Scientist: The target is the CS domain of Xenopus tropicalis cytochrome b5 reductase 4: ESHPWYDWFQTESLVTVAVYTKMKNVCSELVIVDHLENVLRGEIIIGDYSYLLHSELSHPVQKDIEVKVSATAGKIEIKMKKKEPVSWKSLG

The starting antibody Fv, numbered sequentially along each chain, is: VH: QVQLQESGAGLVKPSETLSLTCGVAGGSISNHNLSWIRQPPGKGLEWIGEIEDYGITFYNPSLKSRVTISVDTSKSQFSLKLSSVTAADTAVYYCARGSDDGENDDILGYWGQGTLVTVSS VL: DIQMTQSPSILSASVGDRVTITCRASQSIYLLLAWYQQKPGKAPTLVIYDVDNLASGVPSRFSGTESGTEFTLTISSLQPDDFATYYCQQIFSKSKTFGQGTKLEIK

Colleague: All structures and outcomes here come from computation, not experiment.

Scientist: Is the mutant with N to S at light position 53 a stronger or weaker binder than the start?

Colleague: Weaker, by prediction, so the start remains the baseline. Light N53 rests against target T72. The shorter serine may lose that support, but the mutant has no reliable model to confirm it.

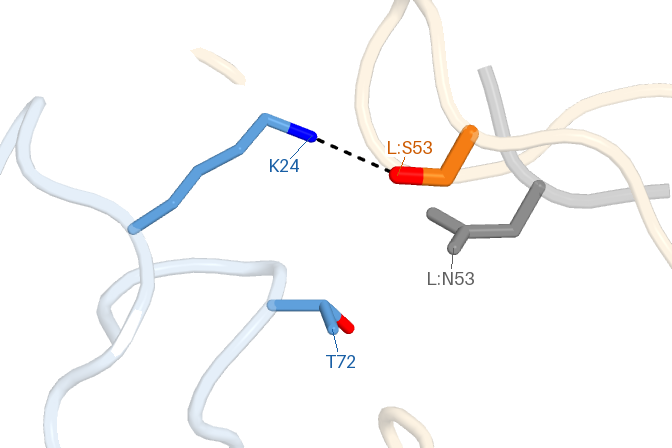
Light N to S at position 53 near target K24 and T72, with the old side chain gray, the new orange and target residues blue. These views use one predicted model apiece and draw its polar contacts as dashes; the text goes by what most predictions agree on, which may be fewer bonds.

Scientist: Would Y to L at light position 30, with D to Y at light 50, compromise the hold on the target?

Colleague: Yes, that is the prediction, and neither is kept. Light Y30 lies against target W5, Y20 and T21, while light D50 hydrogen bonds to target T72 and touches A73. The mutant cannot be placed confidently, and either mutation could be responsible.

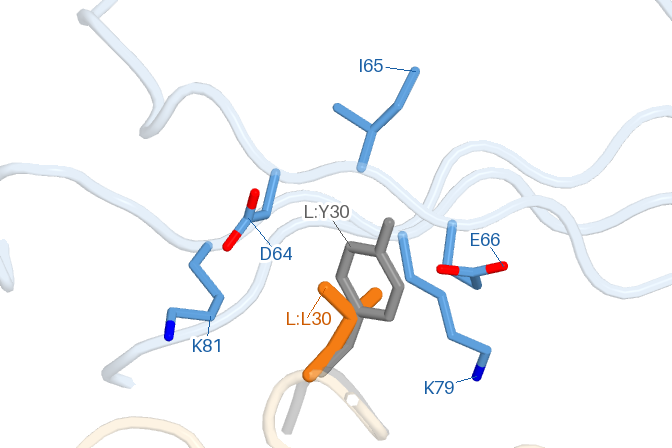
Light Y to L at position 30, the old binder overlaid on the new pose, with target D64, I65, E66, K79 and K81.

Scientist: What is the expected outcome of L to Q at light position 32?

Colleague: Predicted binding improves, making this the baseline. Leucine touches target Y20, A73 and K75. Glutamine keeps the Y20 contact and hydrogen bonds to the A73 backbone, which suggests this spot suits a polar tip. Light N53 also gains a hydrogen bond to target K24.

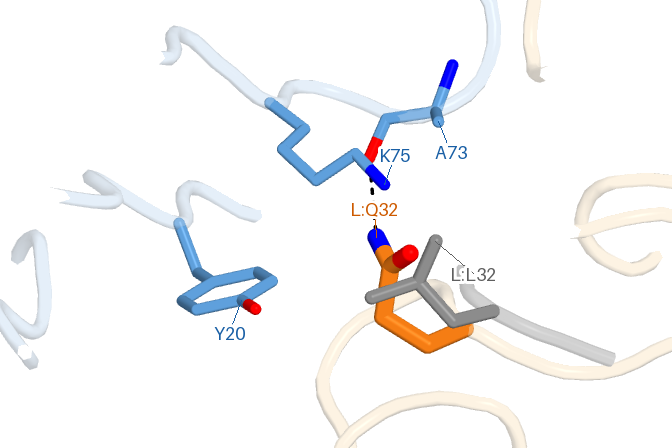
Light L to Q at position 32, with target Y20, A73 and K75.

Scientist: Take Y to L at heavy position 54, N to R at heavy 104 and Y to K at light 30. Stronger or weaker?

Colleague: Far weaker in the prediction, so the baseline stands. Heavy Y54 meets target L14, K81 and E66, heavy N104 touches target A73, and light Y30 covers the patch around target W5 and Y20. Losing two aromatic rings may hurt, but no dependable pose shows what happens.

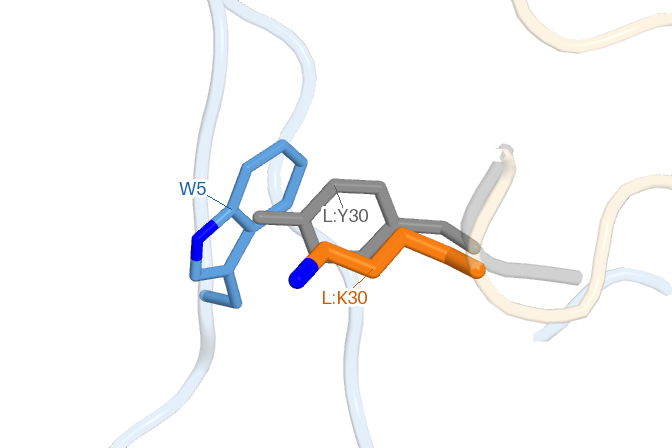
Light Y to K at position 30, the old binder overlaid on the new pose, with target W5.

Scientist: Would K to R at light position 94 loosen the hold?

Colleague: Unlikely; it is predicted to tighten slightly, and the mutation is kept. Both residues form a salt bridge with target D7. Arginine trades contact with target F9 for a hydrogen bond to the W8 backbone, plausibly because its broad guanidinium group can serve two partners.

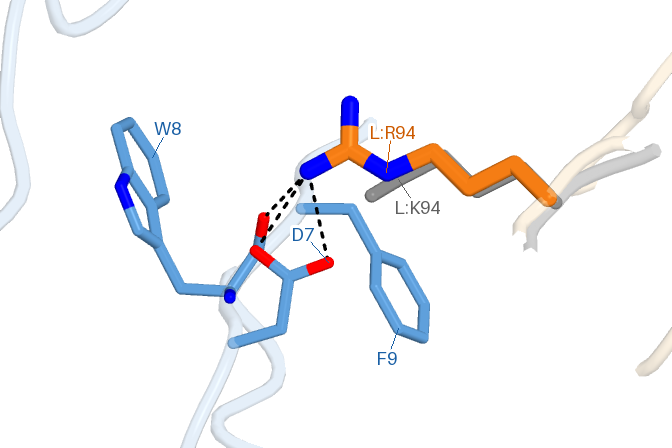
Light K to R at position 94, with target D7, W8 and F9.

Scientist: How should E to G at heavy position 103 compare with the baseline?

Colleague: Expected binding is comparable, so glutamate stays. Glycine loses a hydrogen bond to target A71 but keeps the one to S70, which uses the binder's backbone and needs no side chain.

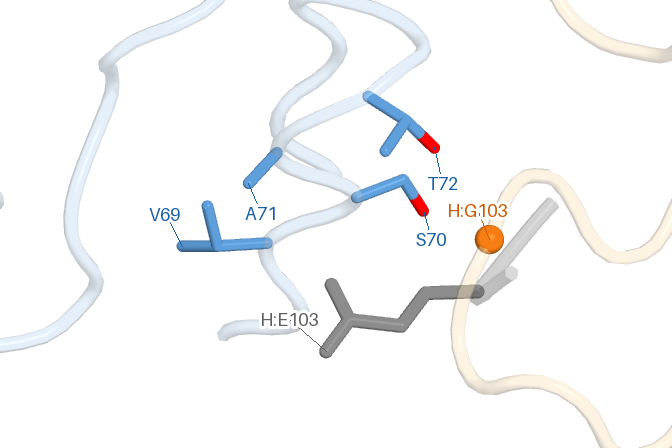
Heavy E to G at position 103, with target V69, S70, A71 and T72.

Scientist: Is the heavy chain mutant with N to H at position 33, E to R at 52 and D to E at 53 stronger or weaker?

Colleague: It is predicted to be stronger, and all three carry forward. Heavy E52 has no steady contact, whereas R52 forms a salt bridge with target E77. Heavy E53 retains the bridge to target K79 and also lies against it. The charge pairs seem complementary, although each new residue also sits near a like charge. Heavy 33 has no steady contact either way, and no mutation can be credited alone.

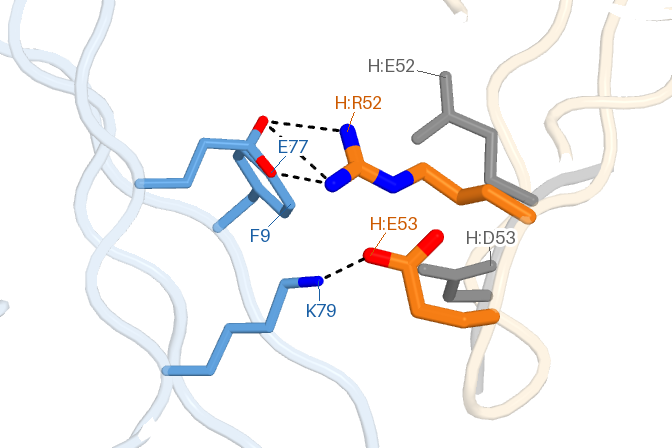
Heavy E to R at position 52 and D to E at 53, with target F9, E77 and K79.

Scientist: Would I to V at heavy position 29, with S to G at heavy 99, compromise the hold?

Colleague: Unlikely; the modelled hold tightens, and both join the baseline. The contacts don't explain it: neither position steadily touches the target before or after, and heavy D105 loses a salt bridge with target K68.

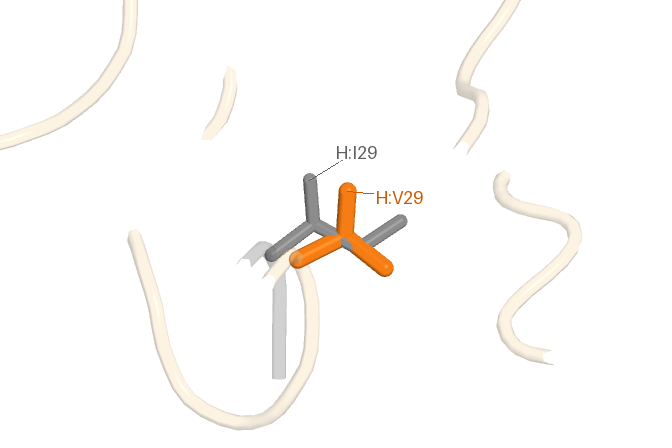
Heavy I to V at position 29, with no target residue close enough to draw.

Scientist: What is expected from Y to D at heavy position 54?

Colleague: Comparable predicted binding, so the baseline is unchanged. Tyrosine rests on target L14 and K79 and hydrogen bonds to E66, while aspartate only grazes the surface. The ring therefore seems dispensable here.

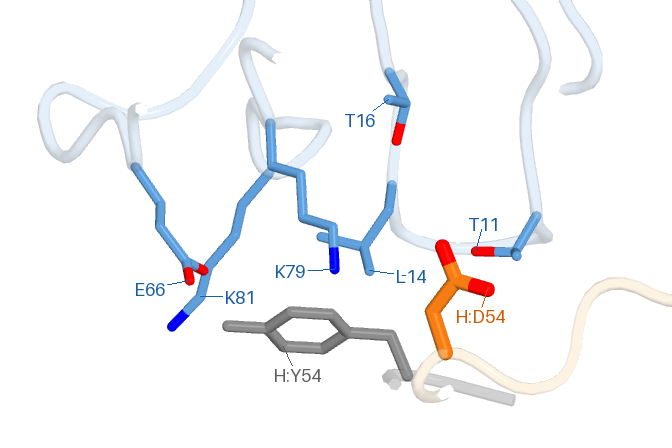
Heavy Y to D at position 54, with target L14, E66 and K79.

Scientist: Does N to W at heavy position 104, with Y to A at light 30 and L to W at light 31, give a stronger or weaker binder?

Colleague: Weaker, as computed, and none is kept. Both tryptophans touch more of the target than the residues they replace, but alanine gives up target H3, W5, Y20 and T21. Hydrogen bonds to target S70 and T72 also disappear. The added bulk apparently fails to offset these losses, and may cause some.

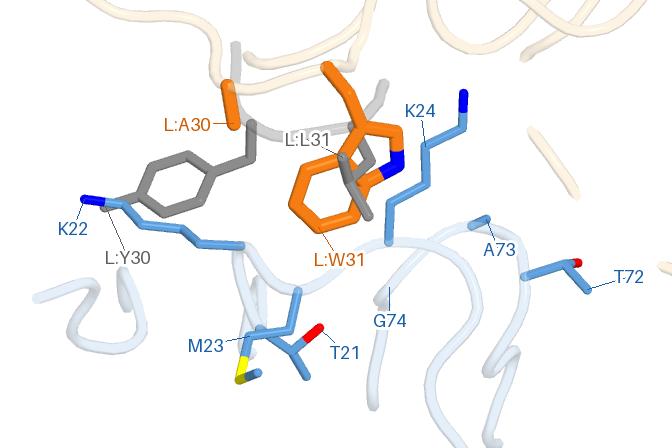
Light L to W at position 31 and Y to A at 30, with target T21, K22, K24 and A73.

Scientist: Would Q to A at light position 32, with F to L at light 92, weaken the hold?

Colleague: Yes, it is expected to, so both are dropped. Alanine loses glutamine's contact with target Y20 and its bond to the A73 backbone. Leucine preserves phenylalanine's contacts with target W5 and Y20, making light 32 the likelier cause, though it isn't isolated.

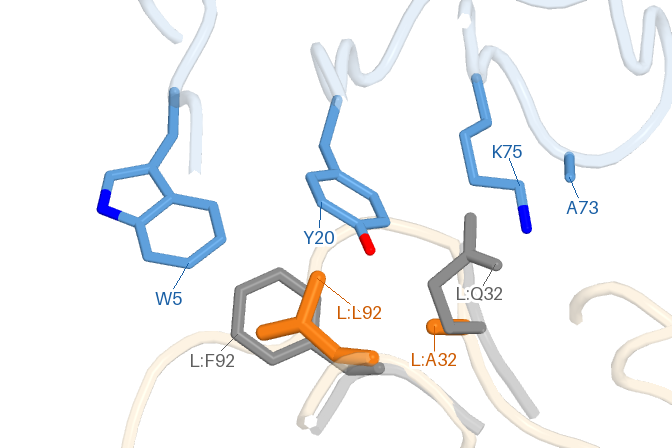
Light F to L at position 92 and Q to A at 32, with target W5, Y20, A73 and K75.

Scientist: Give the expected outcome of R to Y at heavy position 52, N to Q at heavy 104 and D to L at light 50.

Colleague: Predicted binding is greatly impaired, and the baseline stays. Heavy Y52 replaces the salt bridge to target E77 with hydrogen bonds to K68 and E77. Heavy Q104 loses target A73, and light L50 still touches target T72 but loses the hydrogen bond to it. Any of these could contribute.

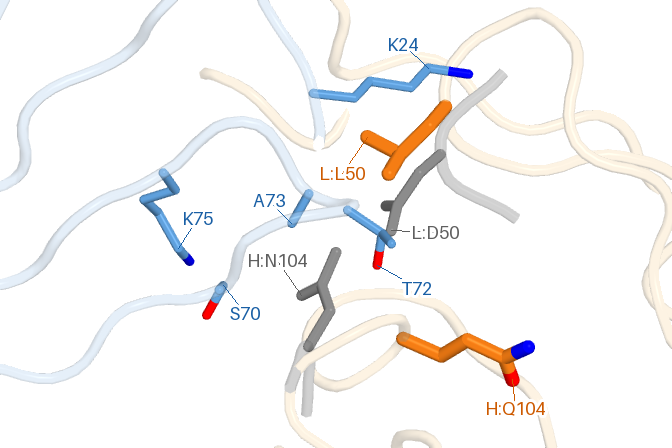
Light D to L at position 50 and heavy N to Q at 104, with target K24, S70, T72, A73 and K75.

Scientist: Is the mutant with D to E at heavy position 105 stronger or weaker?

Colleague: Neither; it is predicted to be about on par, and aspartate stays. Both acids only brush target K68, so the extra reach seems to add little.

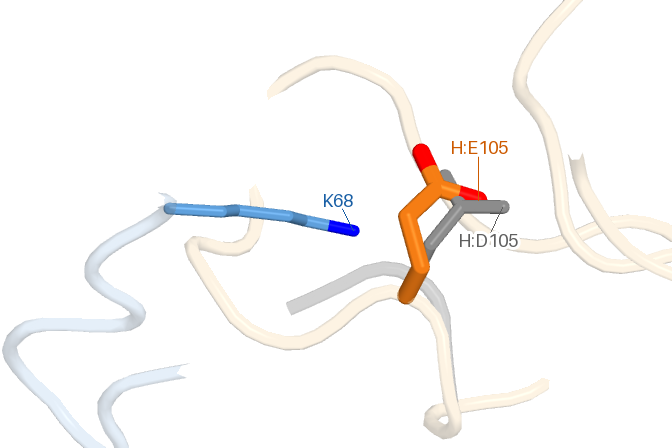
Heavy D to E at position 105, with target K68.

Scientist: Would N to Y at light position 53 compromise the hold?

Colleague: Unlikely; the computed hold is about the same, and asparagine remains. Tyrosine keeps the contact with target T72 and adds K24. Given the serine result, this position may simply need enough length to reach T72.

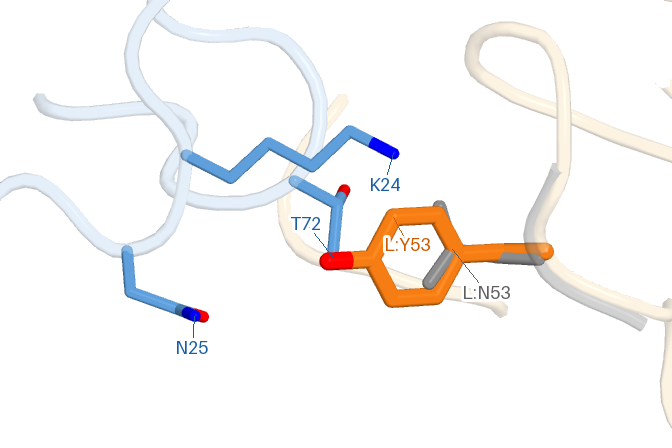
Light N to Y at position 53, with target K24, N25 and T72.

Scientist: What should follow from I to L at heavy position 56, D to Q at heavy 106 and R to N at light 94?

Colleague: Much poorer predicted binding, so none carries forward. Heavy L56 keeps target F9 and T11 but loses L14. Heavy Q106 reduces the salt bridge with target K75 to a hydrogen bond, and light N94 loses target D7 and W8. The bridge from heavy R52 to target E77 goes too, so lost charge pairing is a plausible cause.

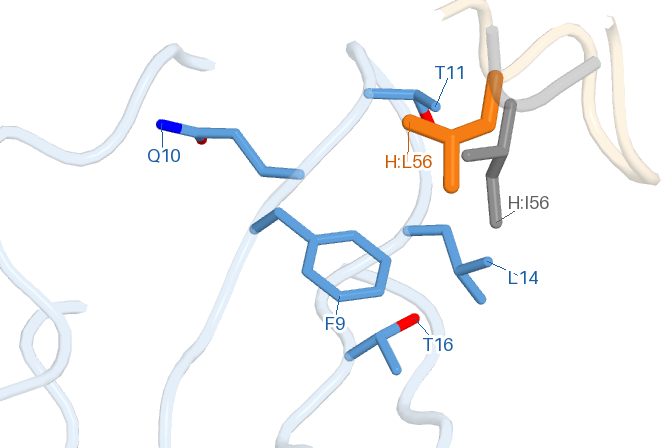
Heavy I to L at position 56, with target F9, T11 and L14.

Scientist: Does E to Y at heavy position 103 make a stronger or weaker binder?

Colleague: Neither, by prediction, so the baseline holds. Tyrosine only skims target S70, without glutamate's backbone hydrogen bond. Together with the glycine mutant, this suggests a tolerant position.

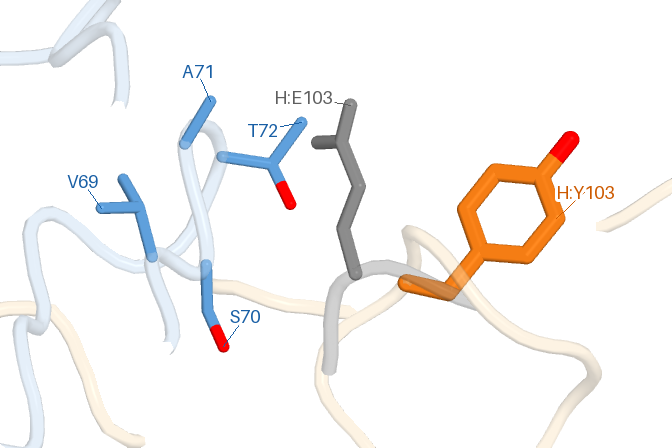
Heavy E to Y at position 103, with target V69, S70, A71 and T72.

Scientist: Would R to K at light position 94 loosen the hold?

Colleague: Yes, the predicted hold weakens, and arginine stays. Lysine keeps the bridge to target D7 and regains F9 but loses the W8 backbone bond, while heavy R52 loses its bridge to target E77. This agrees with arginine's earlier slight advantage.

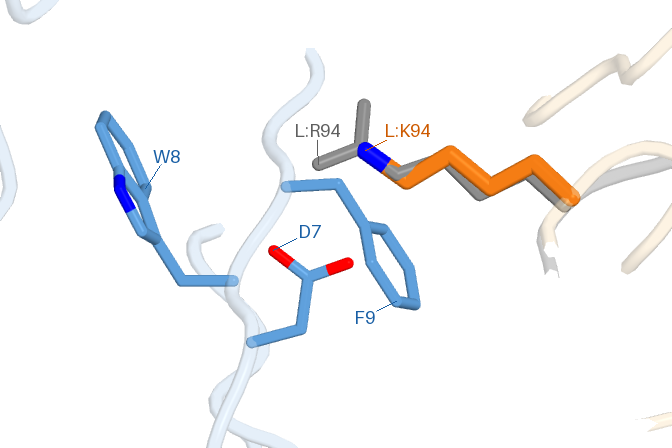
Light R to K at position 94, with target D7, W8 and F9.

Scientist: What is expected from I to T at heavy position 56, E to G at heavy 103 and Q to N at light 32?

Colleague: Severely impaired binding is predicted, and all are discarded. In the baseline, heavy I56 sits against target F9, T11 and L14, and light Q32 reaches the target A73 backbone. Glycine at heavy 103 is neutral alone in an earlier baseline, so suspicion falls on the polar threonine and shorter asparagine, though there is no trustworthy pose to check.

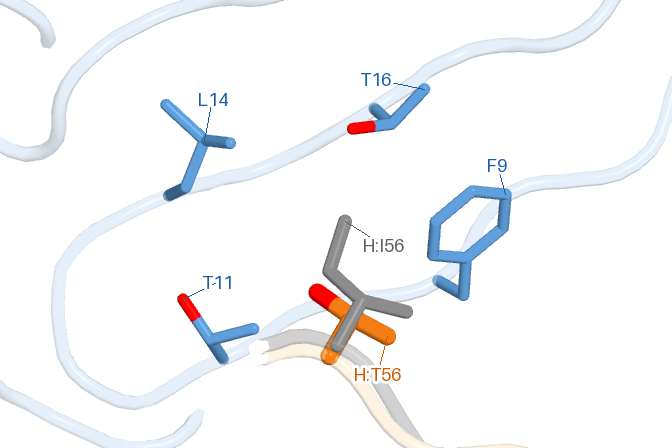
Heavy I to T at position 56, with target F9, T11, L14 and T16.

Scientist: Which design is best overall?

Colleague: The one carrying light Q32 and R94 with heavy V29, H33, R52, E53 and G99. It is predicted to bind far better than the start, with moderate confidence in its interface: VH: QVQLQESGAGLVKPSETLSLTCGVAGGSVSNHHLSWIRQPPGKGLEWIGEIREYGITFYNPSLKSRVTISVDTSKSQFSLKLSSVTAADTAVYYCARGGDDGENDDILGYWGQGTLVTVSS VL: DIQMTQSPSILSASVGDRVTITCRASQSIYLQLAWYQQKPGKAPTLVIYDVDNLASGVPSRFSGTESGTEFTLTISSLQPDDFATYYCQQIFSRSKTFGQGTKLEIK

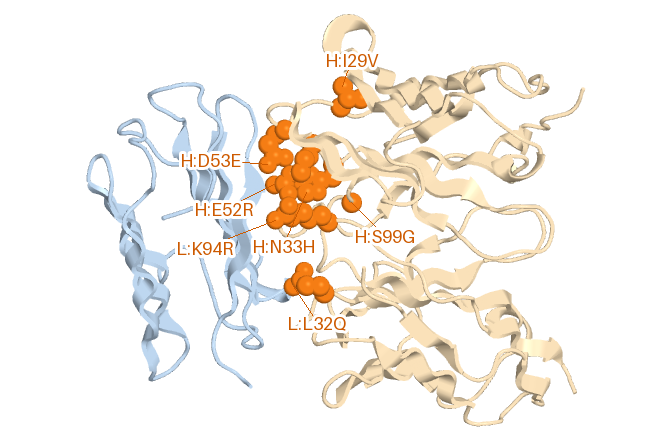
The final complex, with the target pale blue, the binder pale orange and side chains that differ from the start as orange spheres.

Scientist: So what does this target want from a binder?

Colleague: The predictions most clearly favor long polar side chains that reach its backbone: glutamine at light 32 for target A73, and arginine at light 94 for target W8, with a salt bridge to D7. Combined mutants suggest keeping matched charges, with heavy R52, E53 and D106 facing target E77, K79 and K75. They also point to an aromatic at light 30 over target W5 and Y20, isoleucine at heavy 56 against target F9 and L14, and a hydrogen bonding aspartate at light 50 for target T72.

Heavy 54, 103 and 105 tolerate the single mutations tried. The predictions disfavor shortening light 32, 53 or 94, and they disfavor combinations that remove salt bridges or add bulk while giving up the ring at light 30.